A nanobody against an anti-sigma factor antagonist

The starting design is a 126-residue nanobody modelled against a helical surface of an anti-sigma factor antagonist from Planctomycetota. All structures and binding effects described here are computed, and none is measured.

Target sequence: MKIETQQVGTVEVFKPIGTLVEDDATTFAQKLKRRLSSSSARVVLDLHEVPYVDSTAIEALLDAAEQMEQRTSRLRLVSVAPTVREVLELTGLSKRMQFFEQVQDAVRSFL

Starting nanobody: EVQLQASGGGLVQAGGSLRLSCAASGRTSRLESAAWFRQAPGKEREFVTAINLRGGSTSYTDSVKGRFTISRDNAKNTVYLEMNSLKPEDTAVYYCATVRWNLDDYASLEFLYHYWGQGTQVTVSS

Residues are numbered sequentially along each chain, and edits always refer to the nanobody. CDR3 supplies most of the interface. Its R100 forms salt bridges with the target's E59, D63 and E66, while W101 lies against the target's I58, E59, L62 and T91, and Y106 rests on the target's L90. The binder's H114 hydrogen-bonds to the target's S55 and E59, and Y115 also bonds to E59. From CDR1, R30 pairs with the target's E66.

Round 1. Incorporating Y106W + Y113R is predicted to reduce affinity sharply. The original Y106 rests on the target's L90, and Y113 only grazes its S55. The variant has no reliable pose, so the effects of added bulk and added charge cannot be traced. The starting design stays.

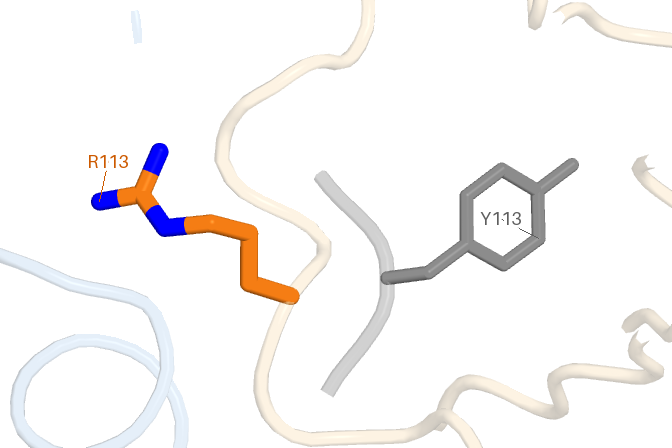
Y113R laid onto the earlier pose, with no target residue near enough to draw; close-ups show old side chains in gray, new ones in orange and target residues in blue. Dashes in these pictures mark polar contacts in a single prediction; the text counts only contacts that most of the models share.

Round 2. The binder bearing H114N + Y115M is predicted to engage the target far less tightly than the best design so far. Both original residues hydrogen-bond to the target's E59, which methionine's side chain cannot do. Losing that support may explain why no dependable pose emerges. The edits are dropped.

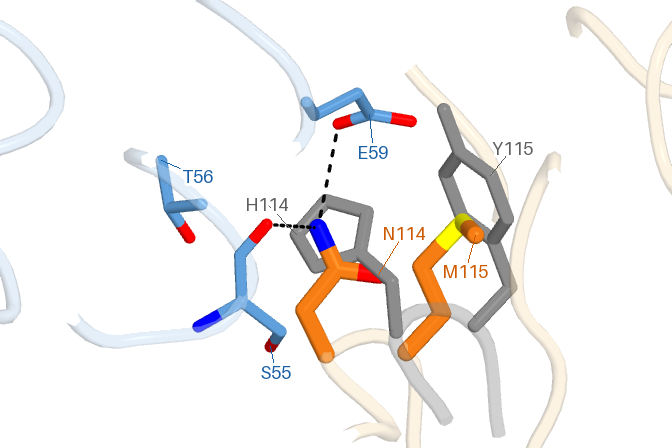
H114N + Y115M beside the target's S55, T56 and E59.

Round 3. Carrying W101N + Y106W, the binder forms a much weaker predicted interaction and cannot be placed with confidence. Small, polar asparagine is unlikely to replace tryptophan's broad cover of the target's I58 and L62, although Y106W, also present in round 1, may share the blame. Neither edit is kept.

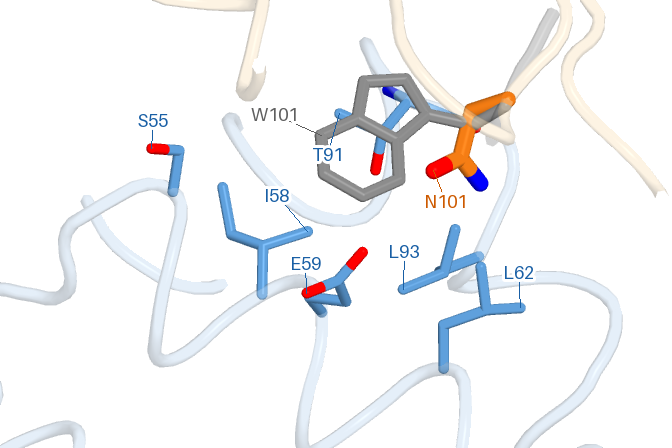
W101N laid onto the earlier pose, near the target's I58, E59, L62 and T91.

Round 4. Against the best design so far, the V99A + D105E + F111N variant is predicted to bind tighter. Positions 99 and 105 make no lasting target contact before or after. F111 brushes the target's S55, V87 and L90, whereas N111 brushes only S55. These contacts do not explain the gain, and all three edits go forward together.

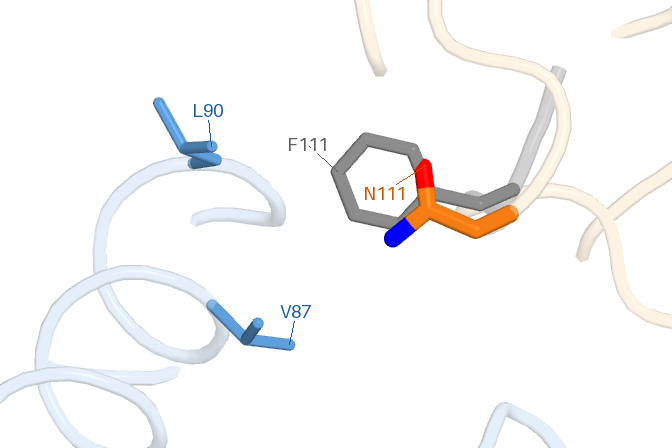
F111N with the target's V87 and L90.

Round 5. Incorporating N111G + Y113W is expected to reduce affinity. Both positions merely skim the target's S55, before and after. Glycine may loosen the loop, or tryptophan may crowd it, but the contacts show no cause. The round 4 design stays.

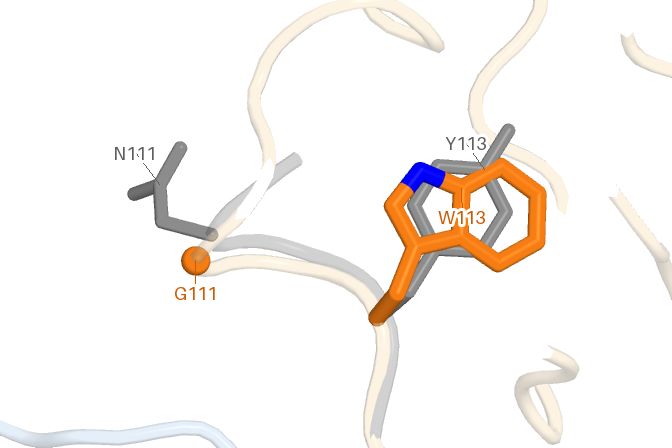
N111G + Y113W, with no target residue near enough to draw.

Round 6. The binder bearing L109M + H114N is predicted to engage the target far less tightly. M109 sits more firmly on the target's L90 than leucine does. N114 keeps a hydrogen bond to the target's E59 but gives up histidine's bond to S55 and contact with T56. The binder's L103 and L112 also lose their packing on the target's T91 and L90, respectively. The losses apparently outweigh the new contact, and the pair is discarded.

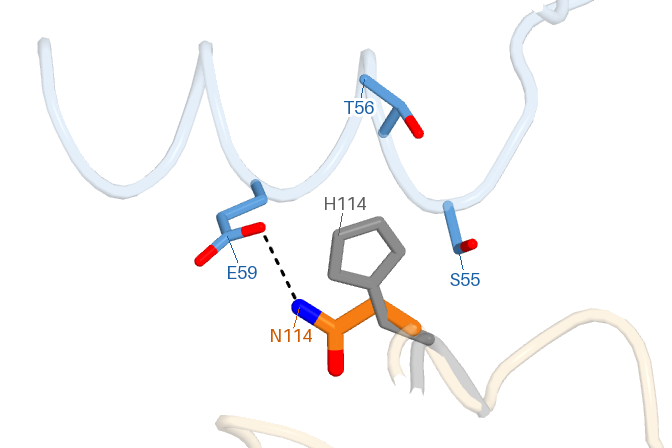
H114N beside the target's S55, T56 and E59.

Round 7. Carrying R100S + L112I + Y113F, the binder forms a much weaker predicted interaction, with no trustworthy pose. Short, neutral serine cannot reproduce arginine's salt bridges to the target's E59, D63 and E66. This is a likely cause, though L112I also reshapes a side chain that rests on the target's L90. None of the edits is retained.

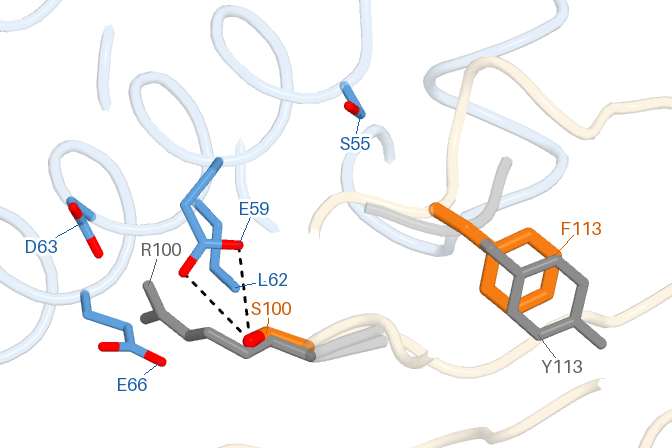
R100S + Y113F with the target's S55, E59, L62, D63 and E66.

Round 8. The R30A + H114Y variant is predicted to bind more weakly than the best design so far. Alanine removes the salt bridge to the target's E66. Y114 still covers the target's S55, T56 and E59 but lacks histidine's hydrogen bonds. The binder's Y113 gains a backbone bond to S55, while its R100, L103 and L112 lose packing. Either edit could be responsible, and both are dropped.

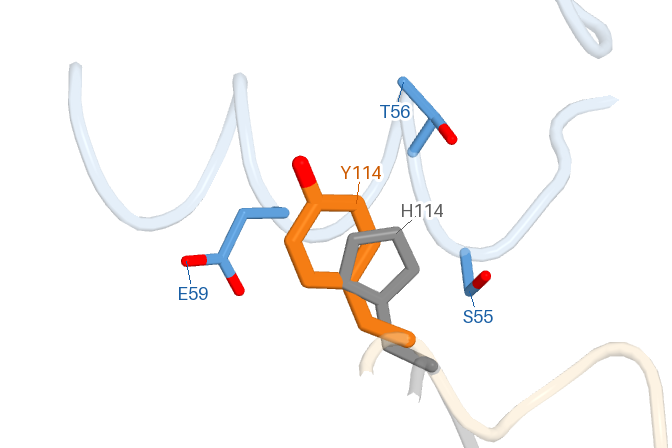
H114Y beside the target's S55, T56 and E59.

Round 9. Incorporating Y106L + H114R is predicted to boost affinity. Leucine preserves the nonpolar contact with the target's L90. Arginine covers the target's S55, T56 and E59, trading histidine's hydrogen bonds for a salt bridge to E59. The binder's Y113 gains a backbone bond to S55, although its L103 and L112 lose packing. A long, positive side chain plausibly suits this acidic surface, but the credit belongs to the pair, which is carried forward.

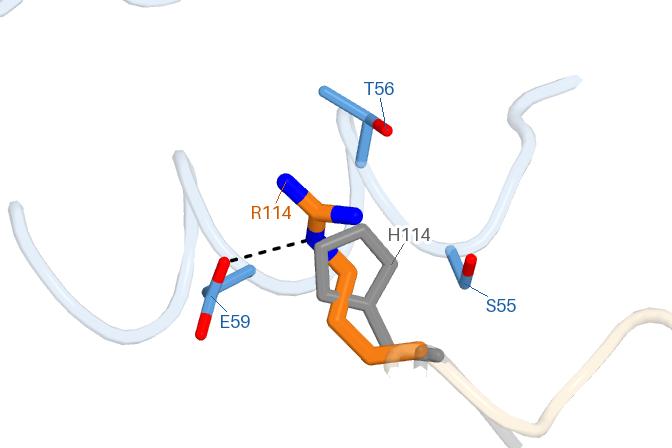
H114R beside the target's S55, T56 and E59.

Round 10. The binder bearing L106N + Y113R is predicted to engage the target far less tightly, and its pose is uncertain. Polar asparagine seems a poor partner for the target's L90, where leucine rests. Y113R also appears in round 1, so it is a suspect too. The round 9 design stays.

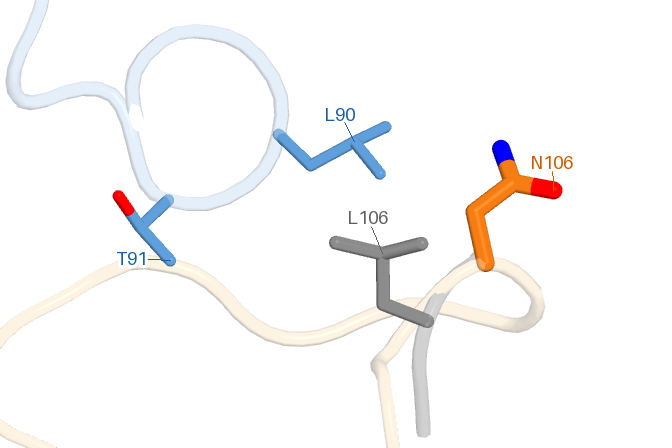
L106N near the target's L90 and T91.

Round 11. Carrying L103V + R114L, the binder forms a much weaker predicted interaction. Position 103 loses a faint contact with the target's T91. L114 still touches the target's S55 and E59 but loses T56 and the salt bridge, probably the greater cost. A new backbone bond between the binder's N111 and the target's S55 does not compensate, and the pair is set aside.

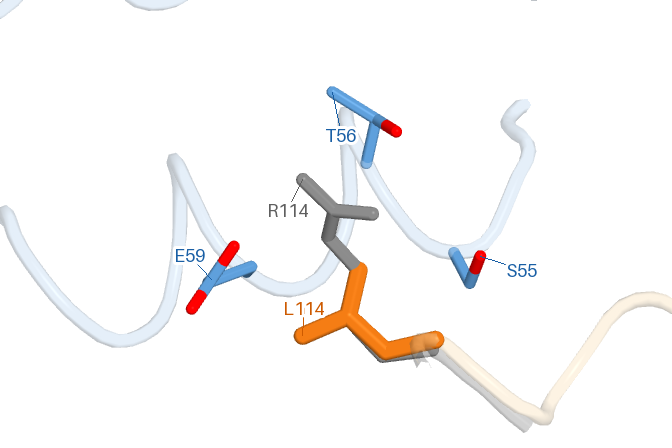
R114L beside the target's S55, T56 and E59.

Round 12. The R100T + L112W + Y113F variant is predicted to bind far more weakly and yields no credible pose. As in round 7, the charge facing the target's acidic residues is removed. Tryptophan may also crowd the space where L112 grazes the target's S55, I58 and V87. The edits are dropped without a single cause identified.

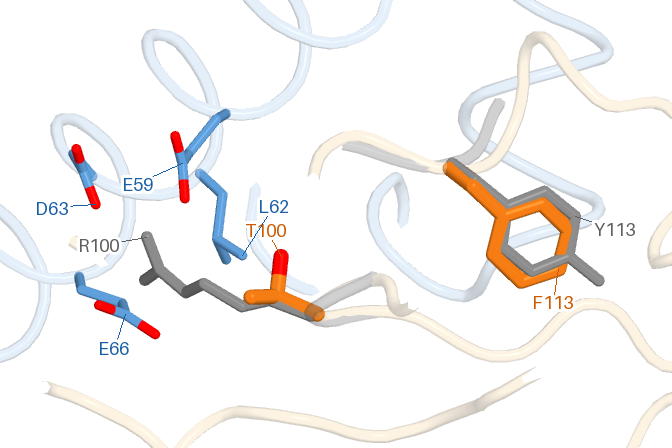
R100T + Y113F laid onto the earlier pose, near the target's E59, L62, D63 and E66.

Round 13. Incorporating L103V + Y113M is predicted to boost affinity. M113 keeps the backbone bond to the target's S55, and position 103 shifts its light touch from the target's T91 to L90. The binder's D104 gains a backbone-to-backbone hydrogen bond with L90, E105 settles against that same residue, and L112 meets the target's V87. The binder's W101 leaves the target's L93, and L106 leaves L90. The loop appears to reseat itself, so the benefit may be indirect. Both edits are kept.

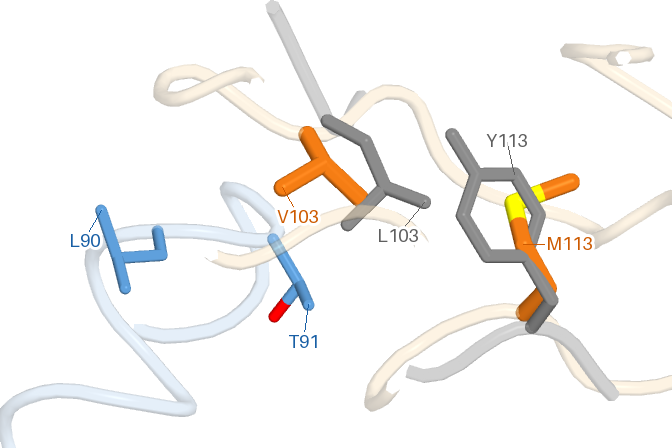
L103V + Y113M with the target's L90 and T91.

Round 14. The binder bearing R100D + Y115N is predicted to engage the target far less tightly. Aspartate replaces the salt bridges with a negative charge close to the target's E59, which should repel it. N115 loses tyrosine's hydrogen bond and packing there. The binder's R30 gains contacts, including a salt bridge to the target's D63, but the new contacts of D104, E105 and L112 disappear. The round 13 design stays.

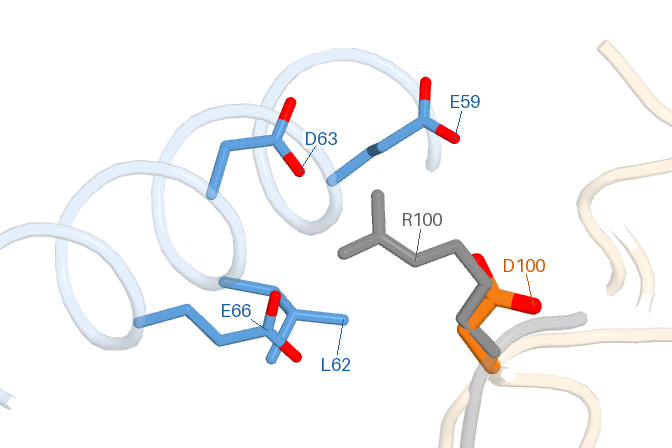
R100D facing the target's E59, L62, D63 and E66.

Round 15. Carrying R114P + Y115F, the binder forms a much weaker predicted interaction. Proline touches only the target's S55. Phenylalanine still lies against the target's E59 but has no hydroxyl to bond with it. Losing both polar links to E59 probably outweighs a new salt bridge from the binder's R27 to the target's D63. Neither edit is kept.

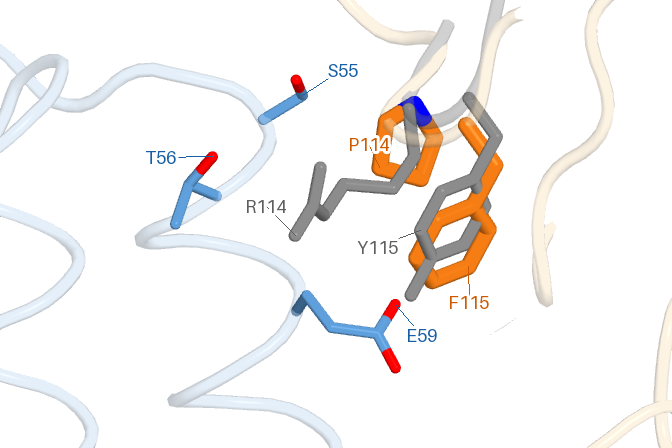
R114P + Y115F beside the target's S55, T56 and E59.

Round 16. The L106Y + R114H variant is predicted to bind far more weakly than the best design so far, with no reliable pose. L106 has no persistent target contact by now, whereas R114 supplies a salt bridge to the target's E59. Both restored residues are accommodated in the starting design, which suggests that their fit depends on the rest of the loop. The reversal is discarded.

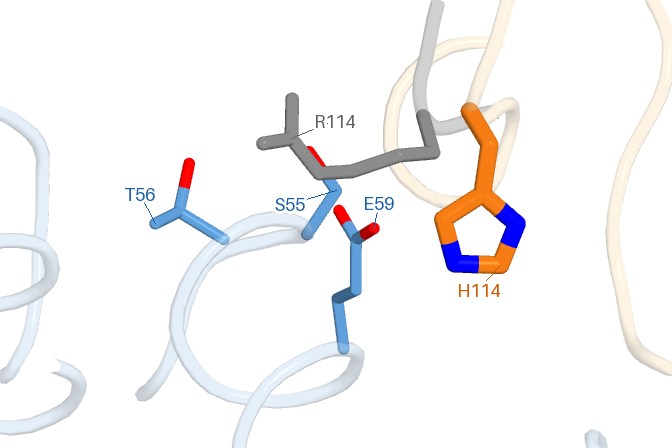
R114H beside the target's S55, T56 and E59.

The best design overall comes from round 13 and carries V99A + L103V + D105E + Y106L + F111N + Y113M + H114R. It has a confidently modelled interface and is predicted to bind far better than the start.

Final nanobody: EVQLQASGGGLVQAGGSLRLSCAASGRTSRLESAAWFRQAPGKEREFVTAINLRGGSTSYTDSVKGRFTISRDNAKNTVYLEMNSLKPEDTAVYYCATARWNVDELASLENLMRYWGQGTQVTVSS

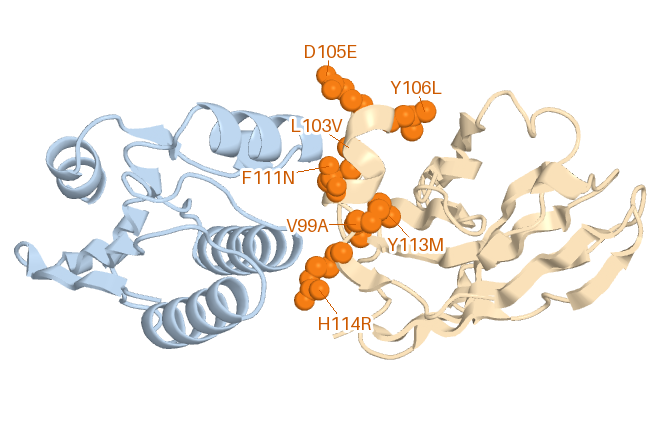
The whole final complex, with the target in pale blue, the binder in pale orange and side chains that differ from the start as orange spheres.

The predictions favor a binder that meets the target's acidic E59, D63 and E66 with long, positive side chains: R100 and R114, supported by R30. They also favor Y115, whose hydroxyl can bond to E59, and a broad aromatic residue, W101, over the target's I58, L62 and T91. Around the target's V87 and L90, the preferred loop packs through E105 and L112 and bonds through the backbone of D104, while the backbone of M113 holds the target's S55. Leucine at binder position 106 and methionine at 113 belong to this arrangement.

The predictions disfavor neutral or acidic replacements for the interface arginines, loss of the hydroxyl at 115, a small polar residue at 101, and tryptophan or arginine at 113. Because every round combines edits, these preferences remain inferences about individual positions.